User: The target is a DUF4154 domain-containing protein from Burkholderiales.
Target sequence: MTAPLLDRRRLLLAALGAASAGARAAADDGPGVEYQVKAAFVCKFGNYIDWPPQALGAAGDPFRIGVLASAAVAEEFRRTGAAASVAGRQIEVRKLARGDSPDGLQLVFVSKAMSAHAAELLAALQGRPVLTVTEFDRGGTTGMINFVVVEDKVRFDILLPTLAQSGLKISVRLLGVARRVEGART
Starting binder sequence: MTTLEQSLAYLDIIMEMDESEGEDPEDMYKELKKIVKRVNPDWSDEEVEKRVKTLVKLDLEYNR
Nothing here was tested in the lab: the structures, and every effect on binding, are model predictions. Take the starting binder as the parent sequence, to be replaced whenever a candidate beats it. The first candidate combines V39F in helix 2 with K57R and Y62E in helix 3. What do the old residues touch, and how does it fare?

Reply: V39 packs against the target's V177, Y62 covers L160 and A164, and K57 has no lasting contact. The candidate ranks worse, so the parent sequence stands. F39 still meets V177, and R57 gains a side-chain H-bond to the backbone of R185. E62 leaves L160 and A164 for K169 and the backbone of I170. The whole pose also shifts, costing contacts at T3, S7 and L11. A likely factor is that a charged side chain cannot replace an aromatic one on a greasy patch, though the three replacements are not separated.

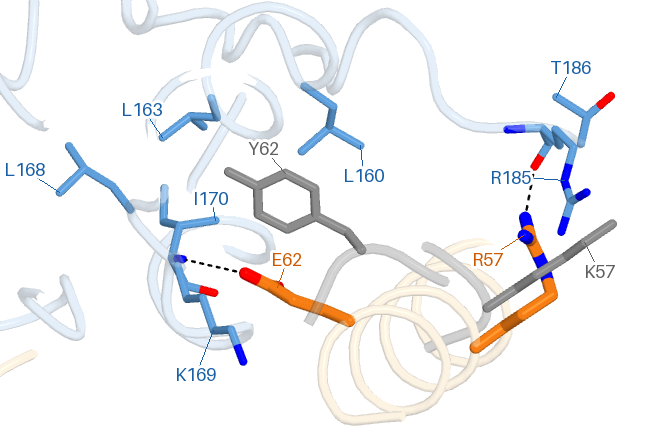
The replacements Y62E and K57R, with the old side chains in gray, the new ones in orange, and target residues including L160, K169, I170 and R185 in blue. Throughout, dashed lines are the polar contacts of just the one model drawn; the text counts only contacts that most of the models share.

User: Next, Y10W in helix 1 and E31V in helix 2. Y10 lies against the target's K153 and R155, while E31 packs on R173 and forms a salt bridge with it. Does the swap matter?

Reply: It is predicted to be harmless, with no gain, so the parent sequence is kept. W10 rests on the same two residues as Y10. V31 still touches R173 but has no charge to pair with it. Elsewhere, I14 loses F41 and K44 and M17 loses Y48, while R51 gains an H-bond to the backbone of R179. These gains and losses may roughly cancel.

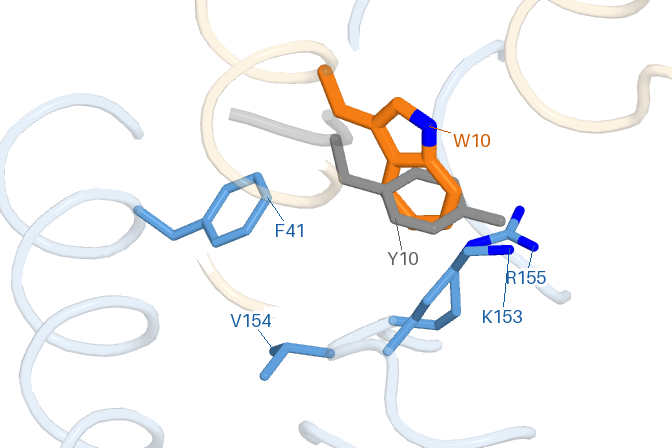
Y10W beside the target's F41, K153, V154 and R155.

User: What about Y10I together with G22V? That puts an aliphatic residue at position 10 and adds a side chain in the loop after helix 1.

Reply: Y10 again starts on K153 and R155, and G22 only skims R173. Predicted affinity increases, and both replacements enter the parent sequence. I10 keeps K153 but trades R155 for F41, and V22 touches R173 no more firmly than G22 did. L8 and L11 now reach the target's L12, and D12 reaches L5. The gain may come from a nonpolar side chain meeting F41, but G22V is not ruled out as a contributor.

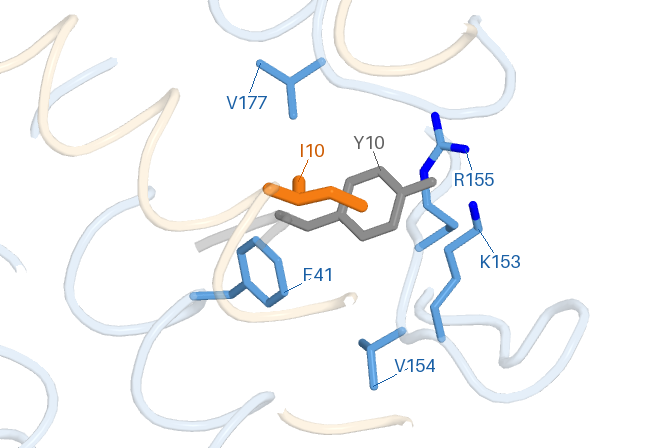
Y10I with the target's F41, K153, V154, R155 and V177.

User: On that new parent sequence, consider E19L at the end of helix 1 and Y62V in helix 3. E19 has a salt bridge with the target's R8. Y62 packs on L160, P161, A164 and G183, and its side chain H-bonds to the backbone of G183.

Reply: This candidate underperforms in silico and is dropped. L19 touches nothing on the target, and V62 keeps only L160. L11, L58 and N63 each lose a contact too. The simplest reading is that valine is too small to cover what tyrosine covers and cannot make its H-bond, but the lost E19 salt bridge may also count.

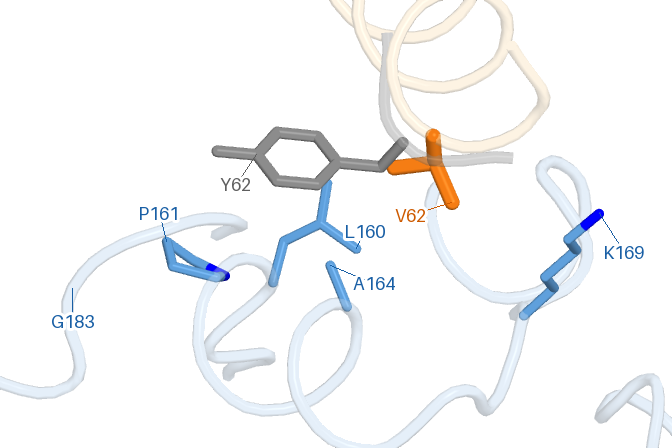
Y62V near the target's L160, P161, A164, K169 and G183.

User: The next candidate changes helix 1 twice: T3F and I14M. What are T3 and I14 doing beforehand?

Reply: T3 touches only D152, packing on it and H-bonding to its backbone. I14 sits among F41, K44, Y48, L174 and V177, and its backbone H-bonds to Y48. The pair is expected to enhance affinity and becomes part of the parent sequence. F3 spreads over V33, E34, V149, D152, K153 and V154, while M14 keeps all its old contacts and adds F45. E16 also gains a salt bridge with R9. Greater nonpolar contact at both positions is the probable reason, with the credit shared.

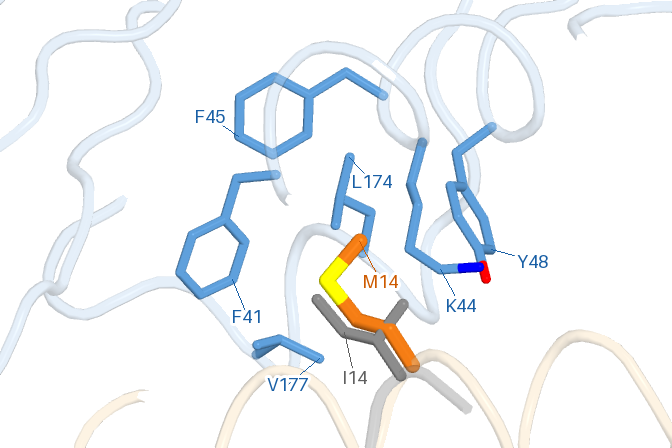
I14M among the target's F41, K44, F45, Y48, L174 and V177.

User: Now F3L, I10R and E21Q. I10 currently packs on the target's F41 and R155, and E21, in the loop, has no lasting contact.

Reply: The trio ranks worse than the parent sequence, which is unchanged. L3 gives up V33 and V149 but holds E34, D152, K153 and V154. R10 still reaches F41, yet its positive charge now lies close to K153 and R155. Q21 remains out of contact. M14 loses V177, and E16 loses its salt bridge with R9. Repulsion between like charges at position 10 is a plausible cause, alongside the smaller residue at position 3.

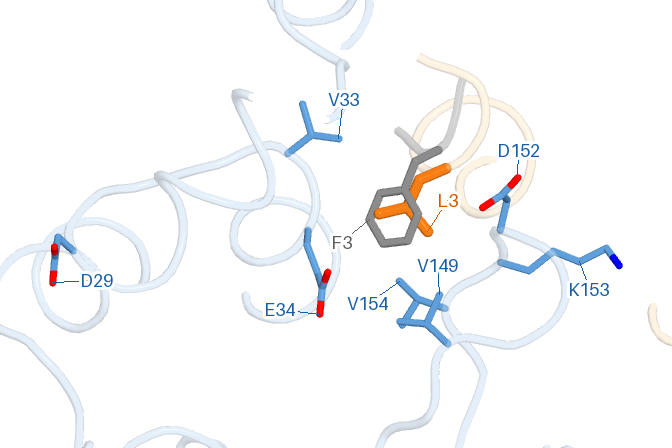
F3L with the target's D29, V33, E34, V149, D152, K153 and V154.

User: Suppose position 3 stays aromatic: F3Y, paired with L8I. L8 packs on the target's L12, L13 and L16.

Reply: Predicted affinity decreases, and neither replacement is kept. I8 holds the same three leucines as L8. Y3 retains V33, E34 and D152 but loses V149, K153 and V154, and the E16 salt bridge with R9 disappears as well. Tyrosine's polar hydroxyl may suit this spot less well than phenylalanine's plain ring, though the two replacements were made together.

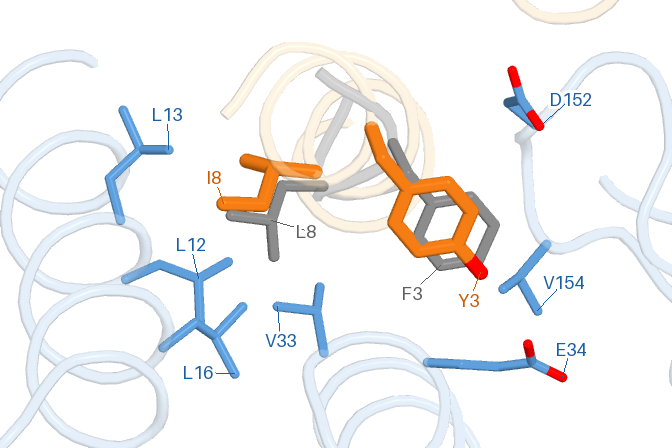
F3Y and L8I, with the target's L12, L13, L16, V33, E34, D152 and V154.

User: The next candidate has M17L in helix 1 and I35R in helix 2. How are those positions used?

Reply: M17 packs on Y48, R173 and V177 and has a backbone H-bond to R173. I35 rests on R173, G176 and V177. The candidate is predicted to be strongly harmful, and the parent sequence stays. The model cannot settle on a reliable placement for this binder, so there are no new contacts to interpret. One possible reason is that R35 would bring a positive charge towards the target's R173, but M17L is not cleared.

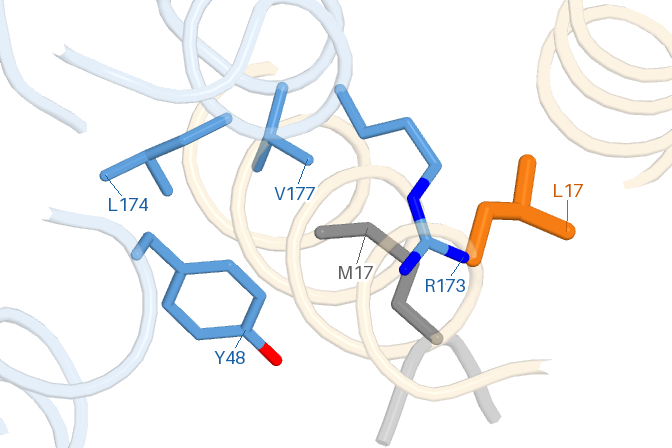
M17L laid onto the earlier design's pose, with the target's Y48, R173, L174 and V177.

User: Then D12S, L32H and N63K. D12 pairs with the target's R9, L32 packs on V172 and R173, and N63 packs on K169 while H-bonding to the backbone of I170.

Reply: It ranks level with the parent sequence and does not replace it. S12 only grazes R8 and L12, H32 keeps both of L32's contacts, and K63 touches nothing. M15 gains K44 and M17 gains L174, but M14 loses V177 and E16 loses R9. The contacts alone don't show why such losses cost so little.

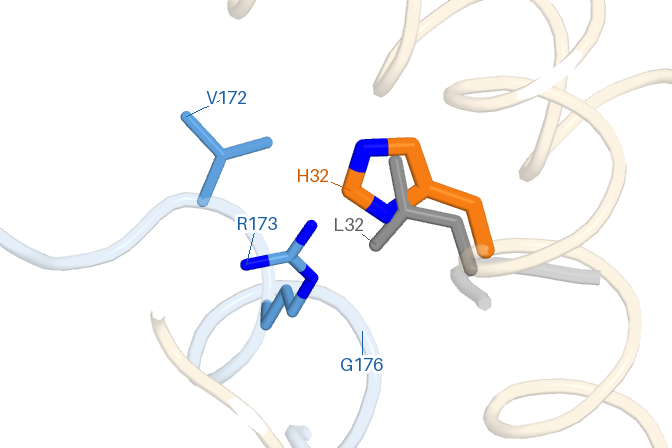
L32H beside the target's V172, R173 and G176.

User: Next come Q6K in helix 1, S20V in the loop and L55V in helix 3. Q6 packs on the target's K153, S20 has a backbone H-bond to R173, and L55 packs on L175 and V181.

Reply: This one outperforms the parent sequence in silico and takes its place. K6 still packs on K153 and adds D152, with a salt bridge to it. V20 keeps the backbone H-bond, and V55 keeps L175 but not V181. M17 gains L174 and D18 packs on Y48, while Y62 loses its H-bond to the backbone of G183. The new pairing of opposite charges at position 6 is the clearest candidate for the benefit, though it is not isolated.

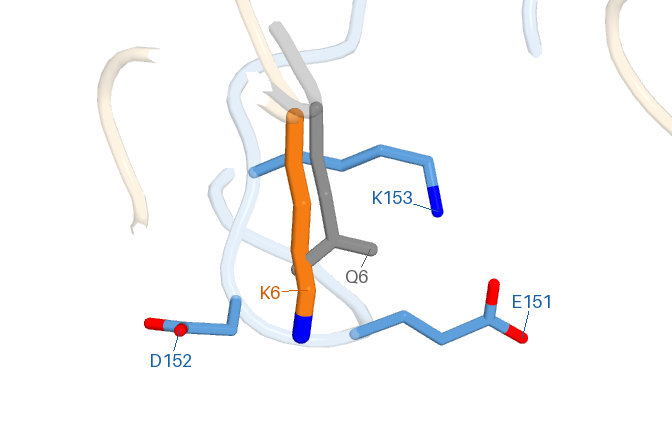
Q6K with the target's E151, D152 and K153.

User: What follows from I13V, M15S and Y29F? M15 packs on the target's L12 and K44; I13 and Y29 have no lasting contact.

Reply: Little changes: the prediction is neutral, and the parent sequence remains. S15 exchanges M15's packing for a side-chain H-bond to K44, V13 comes just within reach of V177, and F29 still faces no target residue. M17 loses L174. Two of the three positions hardly meet the target, which fits the small effect.

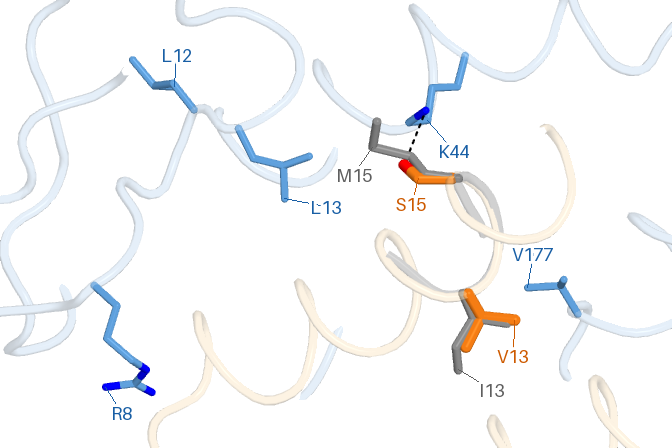
M15S and I13V near the target's R8, L12, L13, K44 and V177.

User: Position 3 again: F3P, this time with V55L. F3 covers the target's V33, E34, V149, D152, K153 and V154, and V55 packs on L175.

Reply: The candidate is expected to reduce affinity, so F3 and V55 stay. P3 touches only D152. L55 recovers V181 as well as L175, but K6 no longer packs on D152, M17 loses L174 and D18 loses its packing on Y48. Proline is smaller than phenylalanine and has no aromatic ring, a likely reason for the lost coverage.

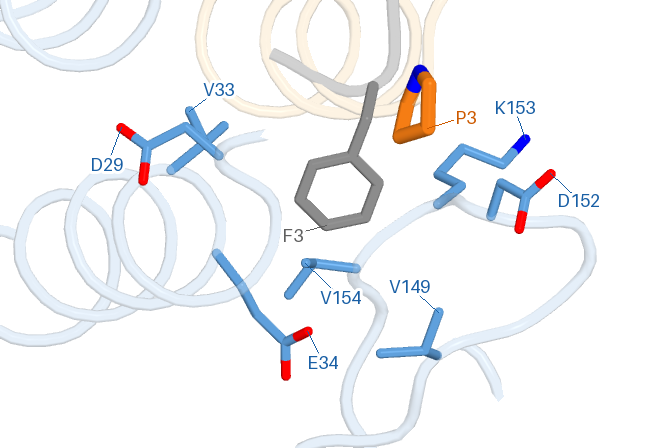
F3P with the target's D29, V33, E34, V149, D152, K153 and V154.

User: Now three replacements in helix 1: L8A, E16F and M17Y. L8 packs on the target's L13 and L16, and E16 has a salt bridge with R9. M17 packs on Y48, R173, L174 and V177, with a backbone H-bond to R173.

Reply: Together they rank worse, and none is carried forward. A8 keeps only L13. F16 gives up the salt bridge for packing on L5 and R8. Y17 retains the backbone H-bond but none of M17's side-chain packing, and D18 loses its H-bond to Y48. The emptied contacts at position 17 are the largest visible loss, though all three changes may contribute.

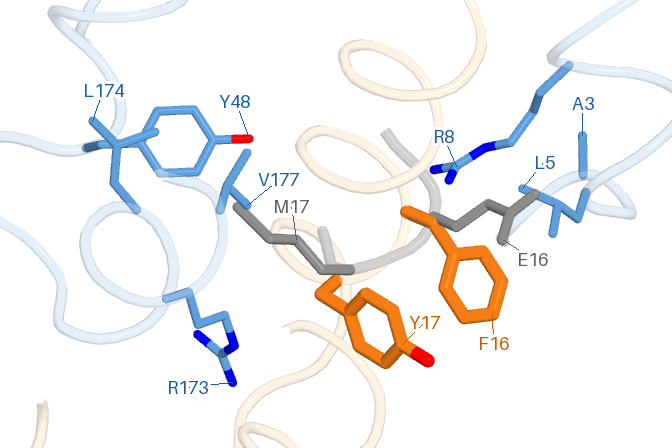
M17Y and E16F with the target's A3, L5, R8, Y48, R173, L174 and V177.

User: Consider L11K, R38H and R64E. L11 packs on the target's A40 and F41, R38 touches nothing, and R64 has a backbone H-bond to K169.

Reply: Predicted affinity decreases by a wide margin, and the parent sequence is retained. K11 keeps A40 but loses F41, H38 remains out of contact, and E64 only brushes K169. L8, M17 and D18 each lose a packing contact. A charged residue in a nonpolar site is the likeliest problem, although R64E cannot be excluded.

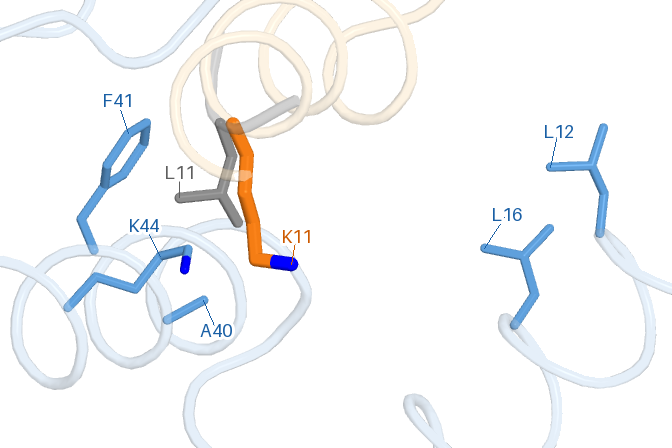
L11K near the target's L12, L16, A40, F41 and K44.

User: And D12A, E31Q and R51E? D12 has its salt bridge with the target's R9, E31 only skims R173, and R51 H-bonds to the backbone of R179.

Reply: The set is predicted to be harmful and is set aside. A12 barely reaches R9 and cannot pair with its charge. Q31 gains packing and an H-bond with R173, but E51 touches nothing. Losing the D12 salt bridge is not a sufficient explanation, since D12S was tolerated in an earlier candidate; the loss at position 51 may add to it.

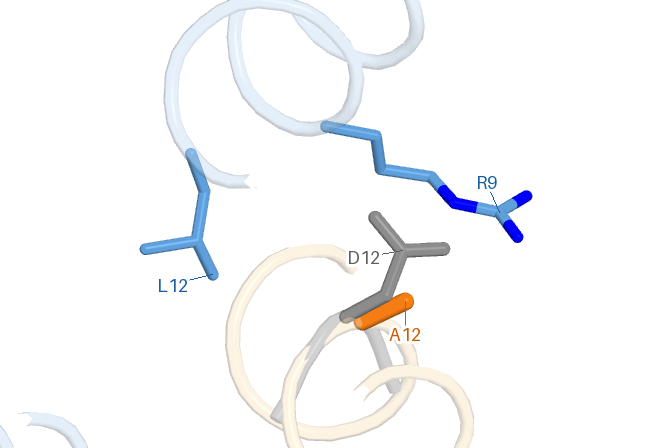
D12A beside the target's R9 and L12.

User: What about E16D, V55T and R64Q? E16 pairs with the target's R9, V55 packs on L175, and R64 has its backbone H-bond to K169.

Reply: No meaningful change in affinity is predicted, so the parent sequence is not replaced. D16 pairs with R8 instead of R9, T55 still packs on L175, and Q64 loses contact. R51 gains H-bonds to the backbones of L175 and A178, while D12 loses its salt bridge with R9. Keeping the negative charge at position 16 probably helps explain the tolerance.

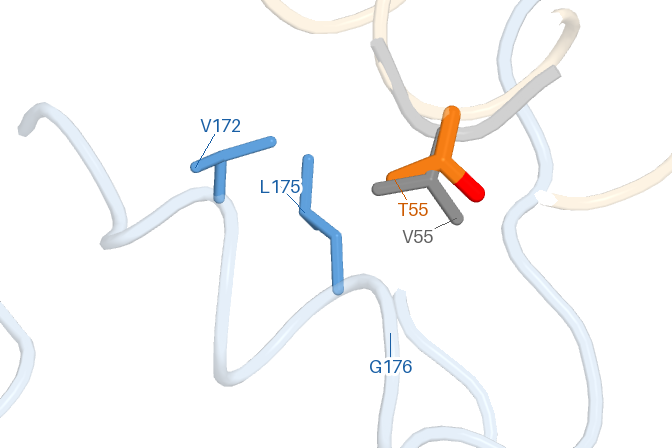
V55T with the target's V172, L175 and G176.

User: Next, L8Q in helix 1, with E47Q and R51F in helix 3. L8 packs on the target's L13 and L16, E47 is out of contact, and R51 H-bonds to the backbone of R179.

Reply: The result is again a near tie, and the parent sequence stays. Q8 loses both leucines and Q47 remains out of contact, but F51 packs on G176 and R179. D12 loses its salt bridge with R9, and L32 no longer packs on R173. The new packing at F51 may offset some of these losses.

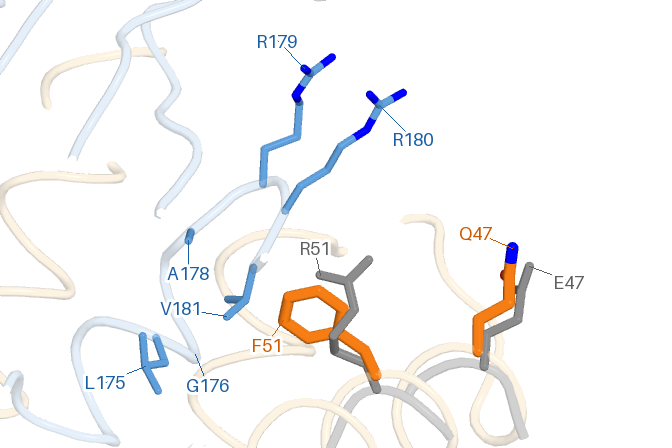
R51F and E47Q with the target's L175, G176, A178, R179, R180 and V181.

User: Finally, M14Y and V20T. M14 packs on the target's F41, F45, Y48, L174 and V177, with a backbone H-bond to Y48; V20 has a backbone H-bond to R173.

Reply: This candidate ranks far worse, leaving the parent sequence as it was. Y14 keeps F41, L174, V177 and the backbone H-bond, and adds K44 and F156, but stops packing on F45 and Y48. T20 keeps its H-bond. L8, I10 and M17 each lose a contact. A bulkier ring with a polar hydroxyl may fit this nonpolar site poorly, yet the contacts only partly account for so large a drop.

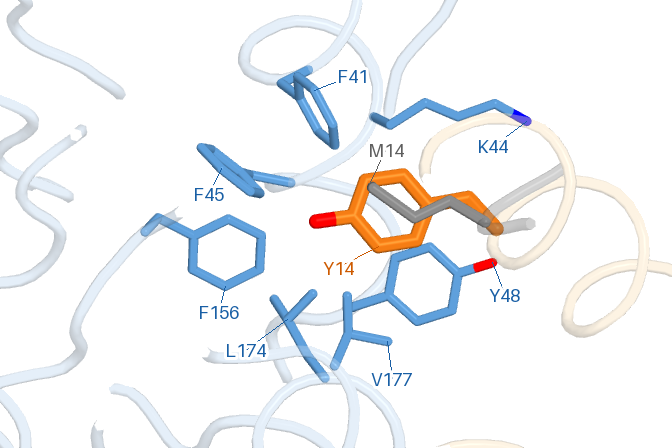
M14Y among the target's F41, K44, F45, Y48, F156, L174 and V177.

User: Which sequence is best overall, and how does it differ from the start?

Reply: The best is the parent sequence as it now stands, carrying T3F, Q6K, Y10I, I14M, S20V, G22V and L55V. It is predicted to bind far better than the starting binder.
Final binder sequence: MTFLEKSLAILDIMMEMDEVEVEDPEDMYKELKKIVKRVNPDWSDEEVEKRVKTVVKLDLEYNR

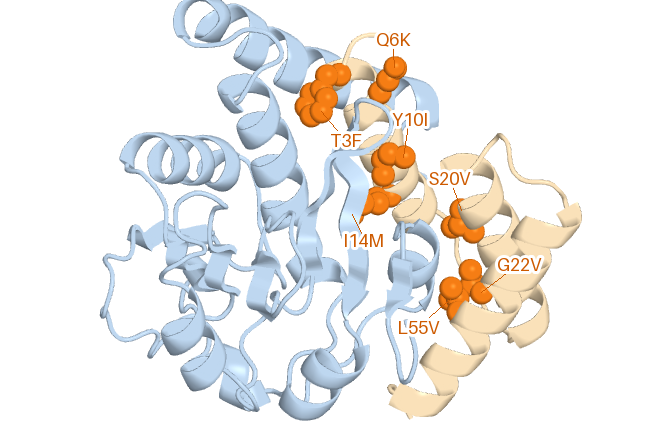
The whole final complex, with the target in pale blue, the binder in pale orange, and the side chains that differ from the start as orange spheres.

User: So what does this target want from a binder?

Reply: The predictions favor a largely nonpolar helix 1 with charges placed at its edges. Position 3 favors phenylalanine, which spans V33 to V154 on the target; leucine, tyrosine and proline all appear in weaker candidates. Position 10 favors isoleucine against F41, and position 14 favors methionine among F41, F45, Y48, L174 and V177. L11 and M17 also look worth keeping, as does I35 in helix 2, though their replacements were never tested alone.

Around that core, K6 suits the target's D152, and a negative charge at position 16 suits R8 or R9. D12 also pairs with R9, but the evidence is mixed: serine is tolerated there, while alanine appears in a weaker set. In helix 3, Y62 is favored over glutamate or valine for covering L160 and A164.

Other positions seem more forgiving. L8Q, M15S, L32H, V55T and R51F all occur in candidates that hold level, though R51E occurs in one that falls.

The main things to avoid are a positive charge facing K153, R155 or R173, a charged side chain in the greasy sites at positions 11 and 62, and tyrosine at position 14. Because most replacements were made in groups, these are leanings of the model rather than proven rules.